Biochemist: The target is tRNA threonylcarbamoyladenosine biosynthesis protein TsaE from a Bdellovibrionales bacterium.

Target sequence: MSQWHNMEEMRQFAEAFVGEHSGGAFGLCGDLGAGKTSFVRACVEVLARRNACAVPRVMSPSFVIHQQYELKPTVDHFDLYRLENASEKDLLEIGYYEALARAEAGNFLFVEWPEKAQSLDLLHLDATLTISLRGDCRDVQLQSLRS

Starting minibinder: MSEREREEELERMRFKVRRQYILLKPGKYLKVTIKGEDGRLKVKQELIRYSEEGREIVKVIEYSIPYSEDDKIYEIIFRLGREALEEFERRERR

A model of the two together, with the target as the first chain:
Amino acid sequence: MSQWHNMEEMRQFAEAFVGEHSGGAFGLCGDLGAGKTSFVRACVEVLARRNACAVPRVMSPSFVIHQQYELKPTVDHFDLYRLENASEKDLLEIGYYEALARAEAGNFLFVEWPEKAQSLDLLHLDATLTISLRGDCRDVQLQSLRS
Amino acid sequence: MSEREREEELERMRFKVRRQYILLKPGKYLKVTIKGEDGRLKVKQELIRYSEEGREIVKVIEYSIPYSEDDKIYEIIFRLGREALEEFERRERR
């Protein structure tokens, strides 16, 4: 378990995260404003620097369900907030399984609000990152779902 | 700013690619591709329809605007895409 006391600590965590993983599918759990989108932004910025390019700031307005950043590795970012009990068909239609295939090939897939799916099993996540507000900081726990 | 620094900034803008998928209603999506090139944002918006017959791109809109670091430019791009989609759907209903 880790803690983020400020944005710089979150960025340091993101730098390590991108370096320690060869891609994968990661669920992001936490309340609105906990830092889920900021974490994805930090990861995208790390990869953009490694690709020697600039990437537009990462934003997650509630009406945008899927964002893809064509970097090496590629980053897919889903925000399921507006979906209600998303079925396998819903996920197929937003391109989720294509993104999952990219994650299996060594790219990154981040899923905000994974609990909006009918079952977490539909997402085939490798791990979840839970961000909990605790006073002045955030408690951060990465839990592997592979066994 | 040196000429070298300016050239490096311009080269970095060539590799900035971002895609967004917006669920409008079941089976209809707006795909927005944004690429930075030569100080401009190249924008492509595709209306995608899913049916029993598969995936279809039913409308494509392309345009170019000056590059901006202001996040509000992306809200404008999205709004224009939604307005174009709404106009397209209205015309289809006749």

Structural biologist: All structures and binding outcomes here are computed, not measured.

Biochemist: The first candidate is F15T+R19T+Y74F. What do those residues touch?

Structural biologist: Binder Phe15 meets target Cys53, Arg19 bonds to target Gln68 and Glu70, and Tyr74 rests on target Pro56 and Met59. The combination is predicted to impair binding. No reliable bound arrangement emerges, and no single swap can be blamed.

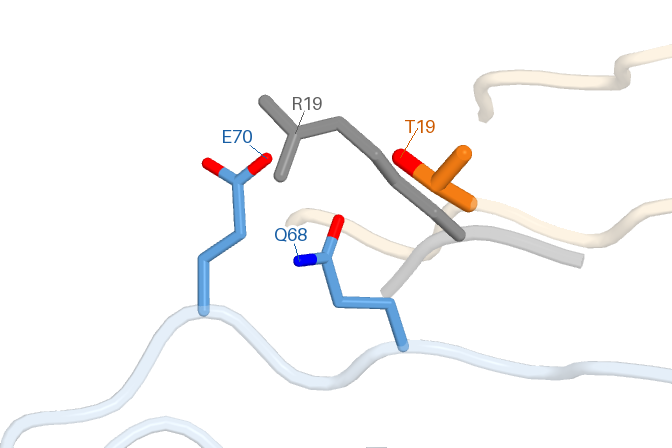
R19T beside target Gln68 and Glu70, with the old side chain gray, the new one orange and target residues blue. Dashes in these pictures mark polar contacts in a single prediction; the discussion ignores those that don't recur across predictions.

Biochemist: What about K16P?

Structural biologist: Lys16, in a binder loop, only grazes target Ala54. The swap is predicted to improve binding and becomes the baseline. Proline nestles against target Cys53, Pro56 and Leu71, probably suiting this nonpolar patch while stiffening the loop.

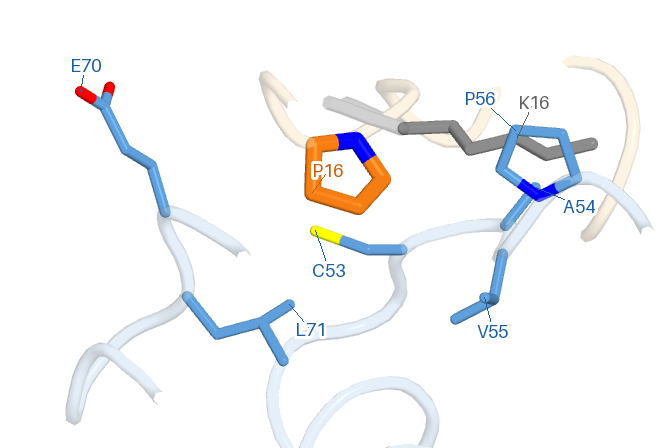
K16P with target Cys53, Ala54, Pro56 and Leu71.

Biochemist: And R19E, in the binder's first strand?

Structural biologist: Arg19 hydrogen-bonds to target Gln68 and forms a salt bridge with target Glu70. Reversing its charge is predicted to be tolerated, without gain, so arginine stays. Glutamate sits near a like charge but keeps the backbone pairing with Gln68, suggesting that the salt bridge is dispensable.

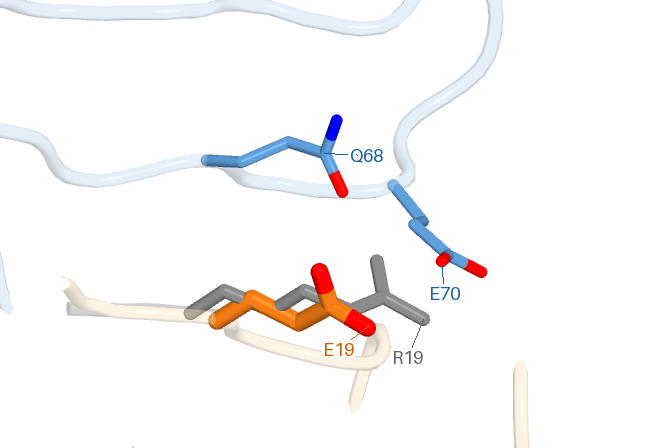
R19E with target Gln68 and Glu70.

Biochemist: How does Y21L fare, further along that strand?

Structural biologist: Tyr21 pairs with the backbone of target Ile65 and His66, its ring against His66. The modelled interaction gets much stronger, and Leu21 joins the baseline. Leucine keeps the pairing and contacts target Ile65 and Ile94, whose greasy side chains probably suit it better than a bulky, polar-tipped ring. Binder Leu23 also gains a backbone bond to target Phe63.

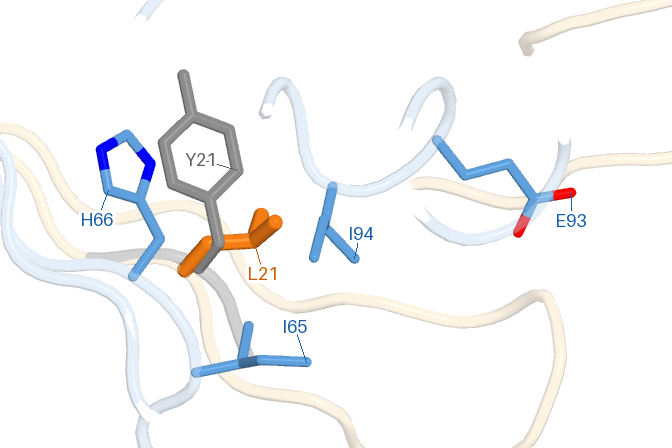
Y21L with target Ile65, His66 and Ile94.

Biochemist: What happens with R19G?

Structural biologist: Arg19 still holds target Gln68 and Glu70. This candidate is expected to be a far weaker binder, and it cannot be placed reliably on the target. Since glutamate is tolerated here, the likely cause is glycine's flexibility unsettling the strand, more than the missing charge.

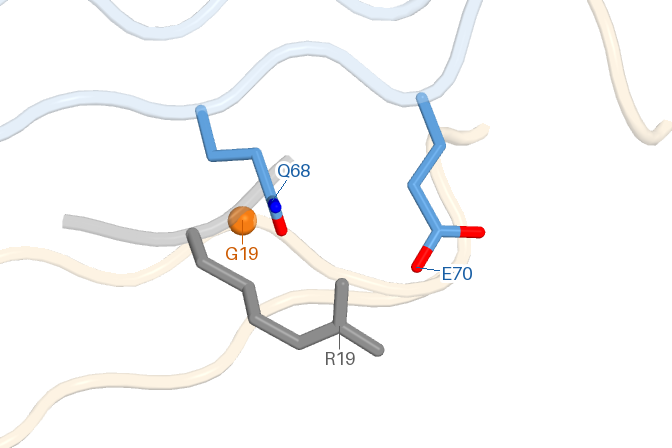
R19G laid onto the earlier design's pose, beside target Gln68 and Glu70.

Biochemist: And F15Y+D70E?

Structural biologist: In this baseline, neither the loop's Phe15 nor the second helix's Asp70 touches the target consistently. The pair is predicted to be advantageous and is carried forward. Tyr15 lies against target Pro56, and binder Glu70 forms a salt bridge with target Arg57, plausibly through its longer reach. Binder Arg6 also gains a bond to target Val55's backbone. Neither swap can take sole credit.

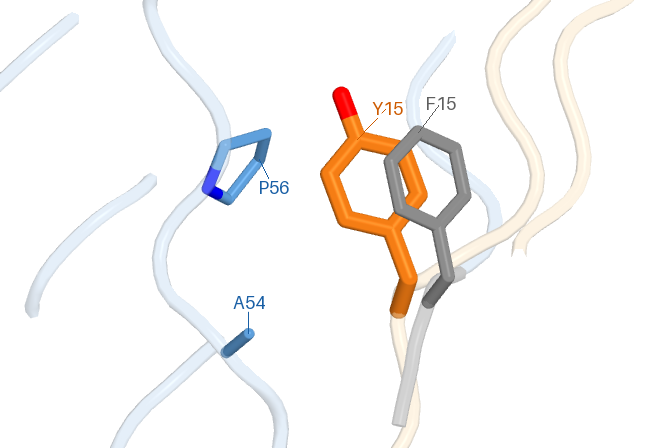
F15Y with target Ala54 and Pro56.

Biochemist: What does Y74P do in that second helix?

Structural biologist: Tyr74 touches target Met59 and hydrogen-bonds to target Gln67. Predicted binding is about the same, so the baseline stands. Proline meets target Val58 and Pro61 instead, which may offset the lost bond and its usual strain on a helix.

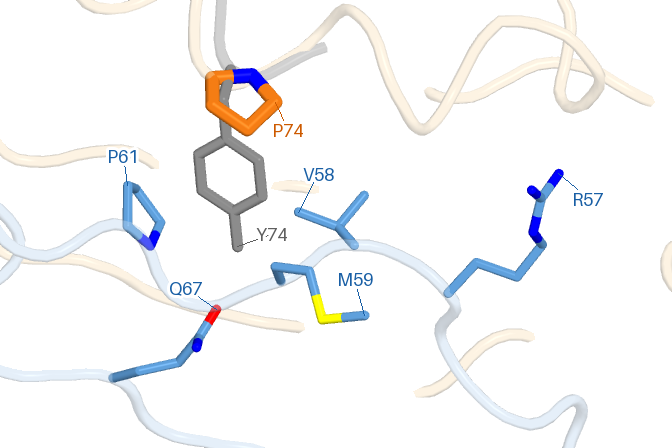
Y74P with target Val58, Met59, Pro61 and Gln67.

Biochemist: And F78E, a turn further on?

Structural biologist: Phe78 leans on target Phe63. The swap is predicted to be tolerated but isn't kept. Glutamate reaches the same ring, so an aromatic partner seems unnecessary.

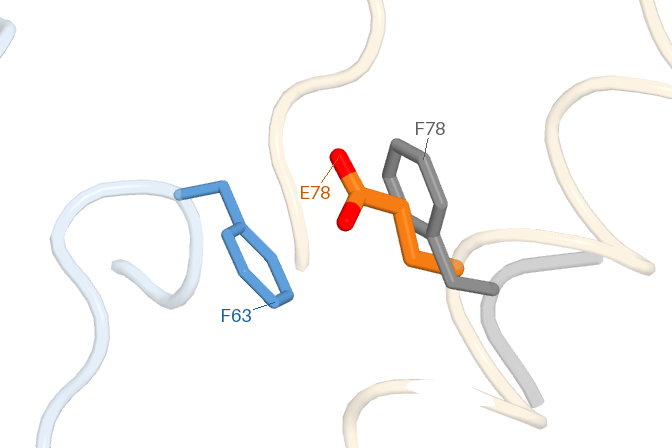
F78E with target Phe63.

Biochemist: How about L10A+R14K+E70R?

Structural biologist: Leu10, in the binder's first helix, brushes target Ala54, the loop's Arg14 bonds to that alanine's backbone, and binder Glu70 pairs with target Arg57. The modelled interaction gets weaker. Ala10 makes no lasting contact, Lys14 keeps the backbone bond, and Arg70 puts positive charge beside Arg57. Repulsion is a plausible cause, though the swaps aren't separated.

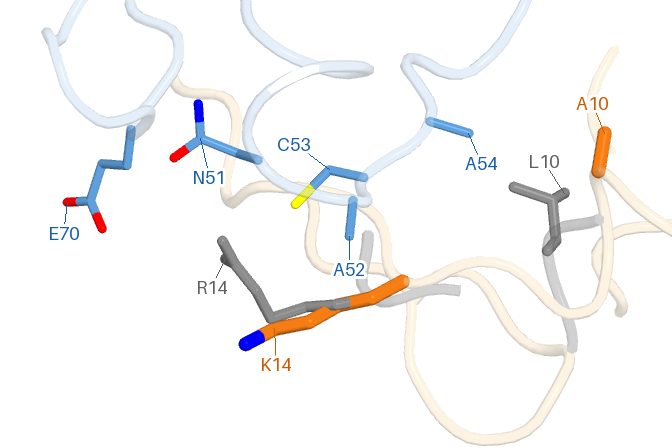
R14K and L10A with target Ala52, Cys53 and Ala54.

Biochemist: What about R18I+F78E?

Structural biologist: Arg18, in the binder's first strand, lies against target Pro56 and Tyr69 and hydrogen-bonds to target Gln67 and the Arg57 backbone; Phe78 meets target Phe63. The modelled interaction is essentially unchanged, and the baseline stays. Ile18 contacts Pro56, Gln67 and Tyr69, while Glu78 still touches Phe63. Nonpolar packing may compensate for the lost hydrogen bonds.

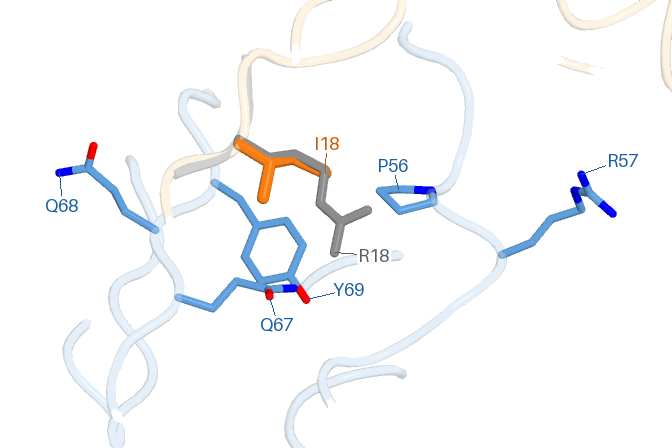
R18I with target Pro56, Arg57, Gln67 and Tyr69.

Biochemist: And Y15F+L21Q?

Structural biologist: Tyr15 rests on target Pro56, and Leu21 on target Ile94. The pair is predicted to be severely damaging. Phe15 shifts to target Ala54, while Gln21 keeps the strand pairing and adds hydrogen bonds to target His66 and Ile94. Burying a polar amide may cost more than those bonds repay, but the loop swap could contribute too.

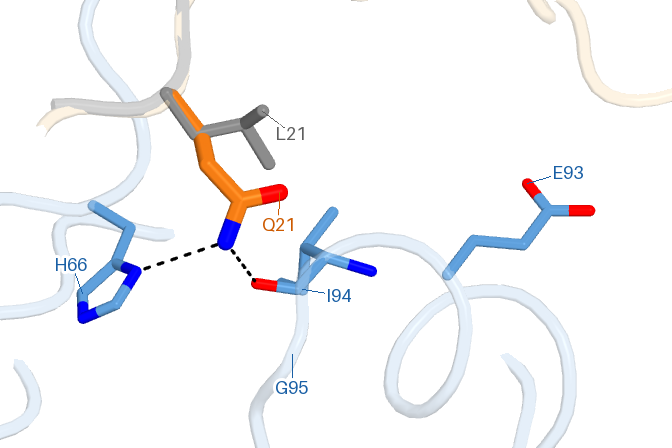
L21Q with target His66, Glu93 and Ile94.

Biochemist: What comes of R14G+R18I+F78E?

Structural biologist: Arg14 bonds to target Ala54's backbone, Arg18 engages target Pro56, Arg57, Gln67 and Tyr69, and Phe78 touches target Phe63. This candidate is expected to be a stronger binder, and all three swaps enter the baseline. Gly14 keeps the backbone bond, Ile18 now also reaches target Val58, and Glu78 loses regular contact. The other two swaps were neutral together, so glycine makes the difference in their company, perhaps by letting the loop settle more comfortably.

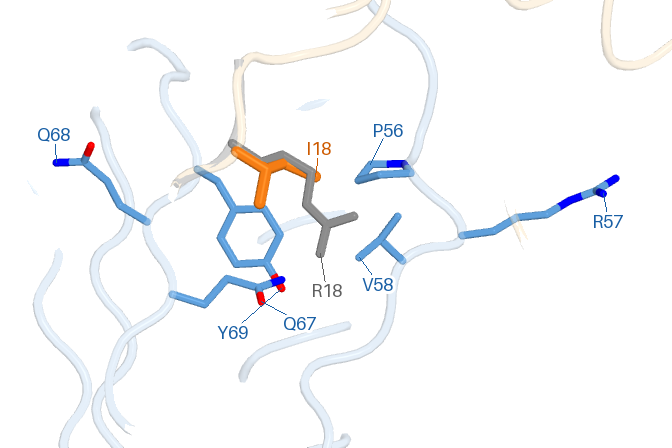
R18I with target Pro56, Val58, Gln67 and Tyr69.

Biochemist: How does V17S+Y74S compare?

Structural biologist: The loop's Val17 touches target Glu70 and bonds to its backbone; Tyr74 covers target Val58, Met59 and Pro61 and bonds to Met59 and Gln67. The pair is predicted to be tolerated, but isn't adopted. Ser17 preserves valine's contacts, whereas Ser74 only skims the target, so tyrosine's many contacts apparently add little.

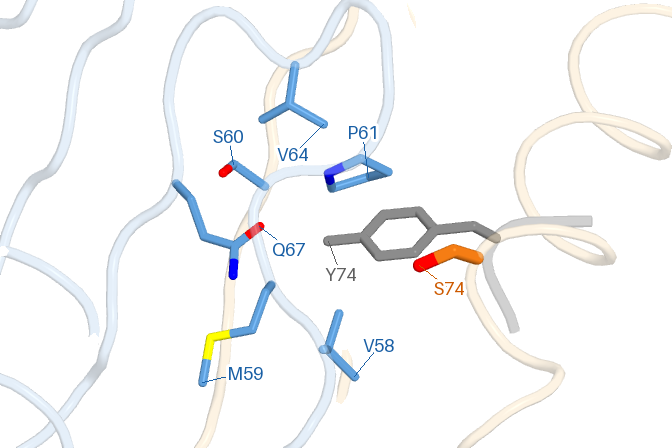
Y74S with target Val58, Met59, Pro61 and Gln67.

Biochemist: And I22F, in the binder's first strand?

Structural biologist: Ile22 sits against target Phe63 and Val64. Predicted binding hardly moves, so isoleucine stays. Phenylalanine touches the same pair, suggesting that either hydrophobic shape serves.

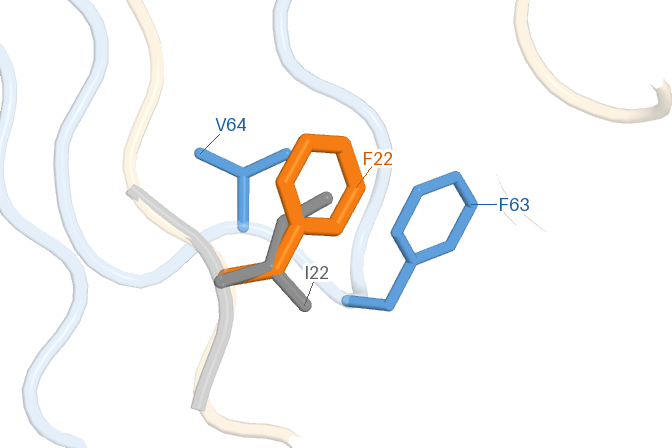
I22F with target Phe63 and Val64.

Biochemist: What about E70Y?

Structural biologist: Binder Glu70 lies along target Arg57 and hydrogen-bonds to its backbone. The swap is predicted to impair binding. Tyrosine keeps both contacts, but binder Arg6 loses its bond to target Val55, and binder Ile73 and Tyr74 leave target Val58. Losing the negative charge near Arg57, or adding bulk, may be responsible.

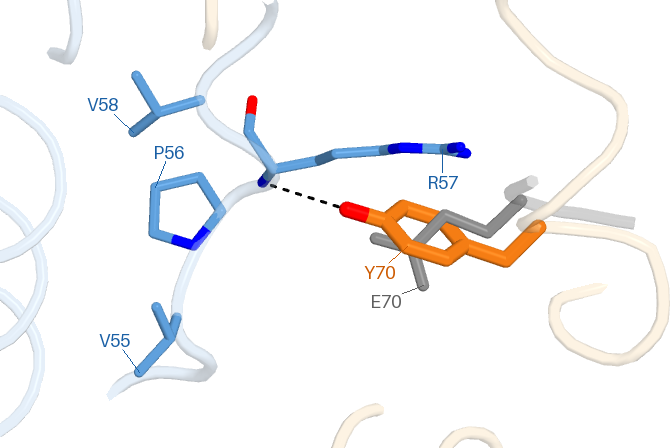
E70Y with target Val55, Arg57 and Val58.

Biochemist: And Y74P on this baseline?

Structural biologist: Tyr74 engages target Val58, Met59, Pro61 and Gln67. The modelled interaction again stays level, and tyrosine is retained. This time proline merely grazes target Phe63, so replacement contacts don't explain the tolerance.

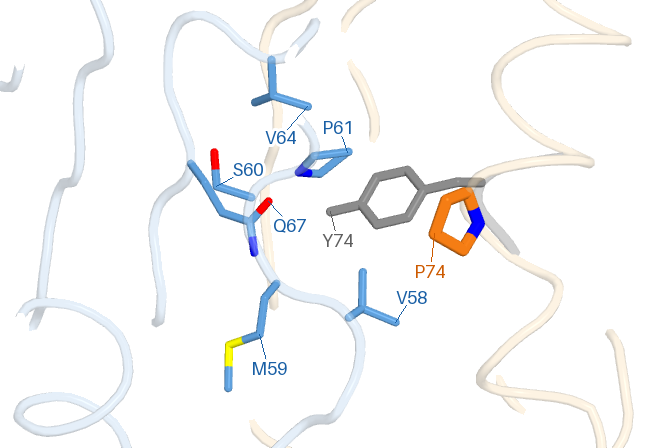
Y74P with target Val58, Met59, Pro61 and Gln67.

Biochemist: Which design ranks highest overall?

Structural biologist: The one carrying R14G+F15Y+K16P+R18I+Y21L+D70E+F78E, which is expected to be a far stronger binder than the start.

Its sequence: MSEREREEELERMGYPVIRQLILLKPGKYLKVTIKGEDGRLKVKQELIRYSEEGREIVKVIEYSIPYSEEDKIYEIIERLGREALEEFERRERR

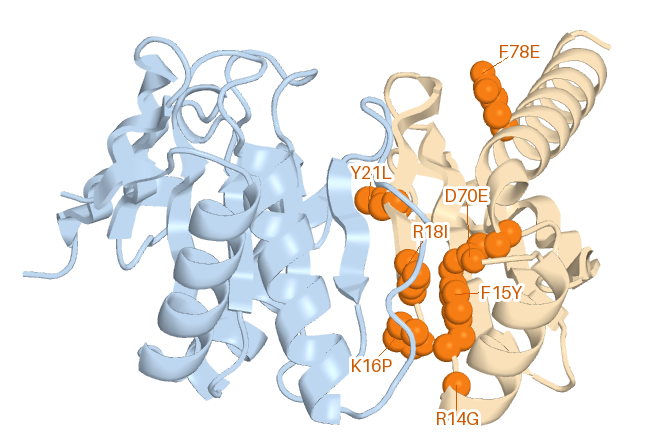
The whole final complex, with the target pale blue, the binder pale orange and side chains that differ from the start as orange spheres.

Biochemist: So what does this target want from a binder?

Structural biologist: The predictions favor a binder strand paired with the backbone of target Ile65, His66 and Gln68, with leucine at binder position 21 facing target Ile94. They also favor proline at 16 against target Cys53, Pro56 and Leu71. Support for glycine at 14, tyrosine at 15 and isoleucine at 18 comes only from combinations. At binder position 70, glutamate appears to suit target Arg57.

Binder positions 17, 22, 74 and 78 accept quite different side chains, and 19 even tolerates a reversed charge. The predictions argue against glycine at 19 and tyrosine at 70 and, less directly, against a polar side chain at 21 or a positive one at 70.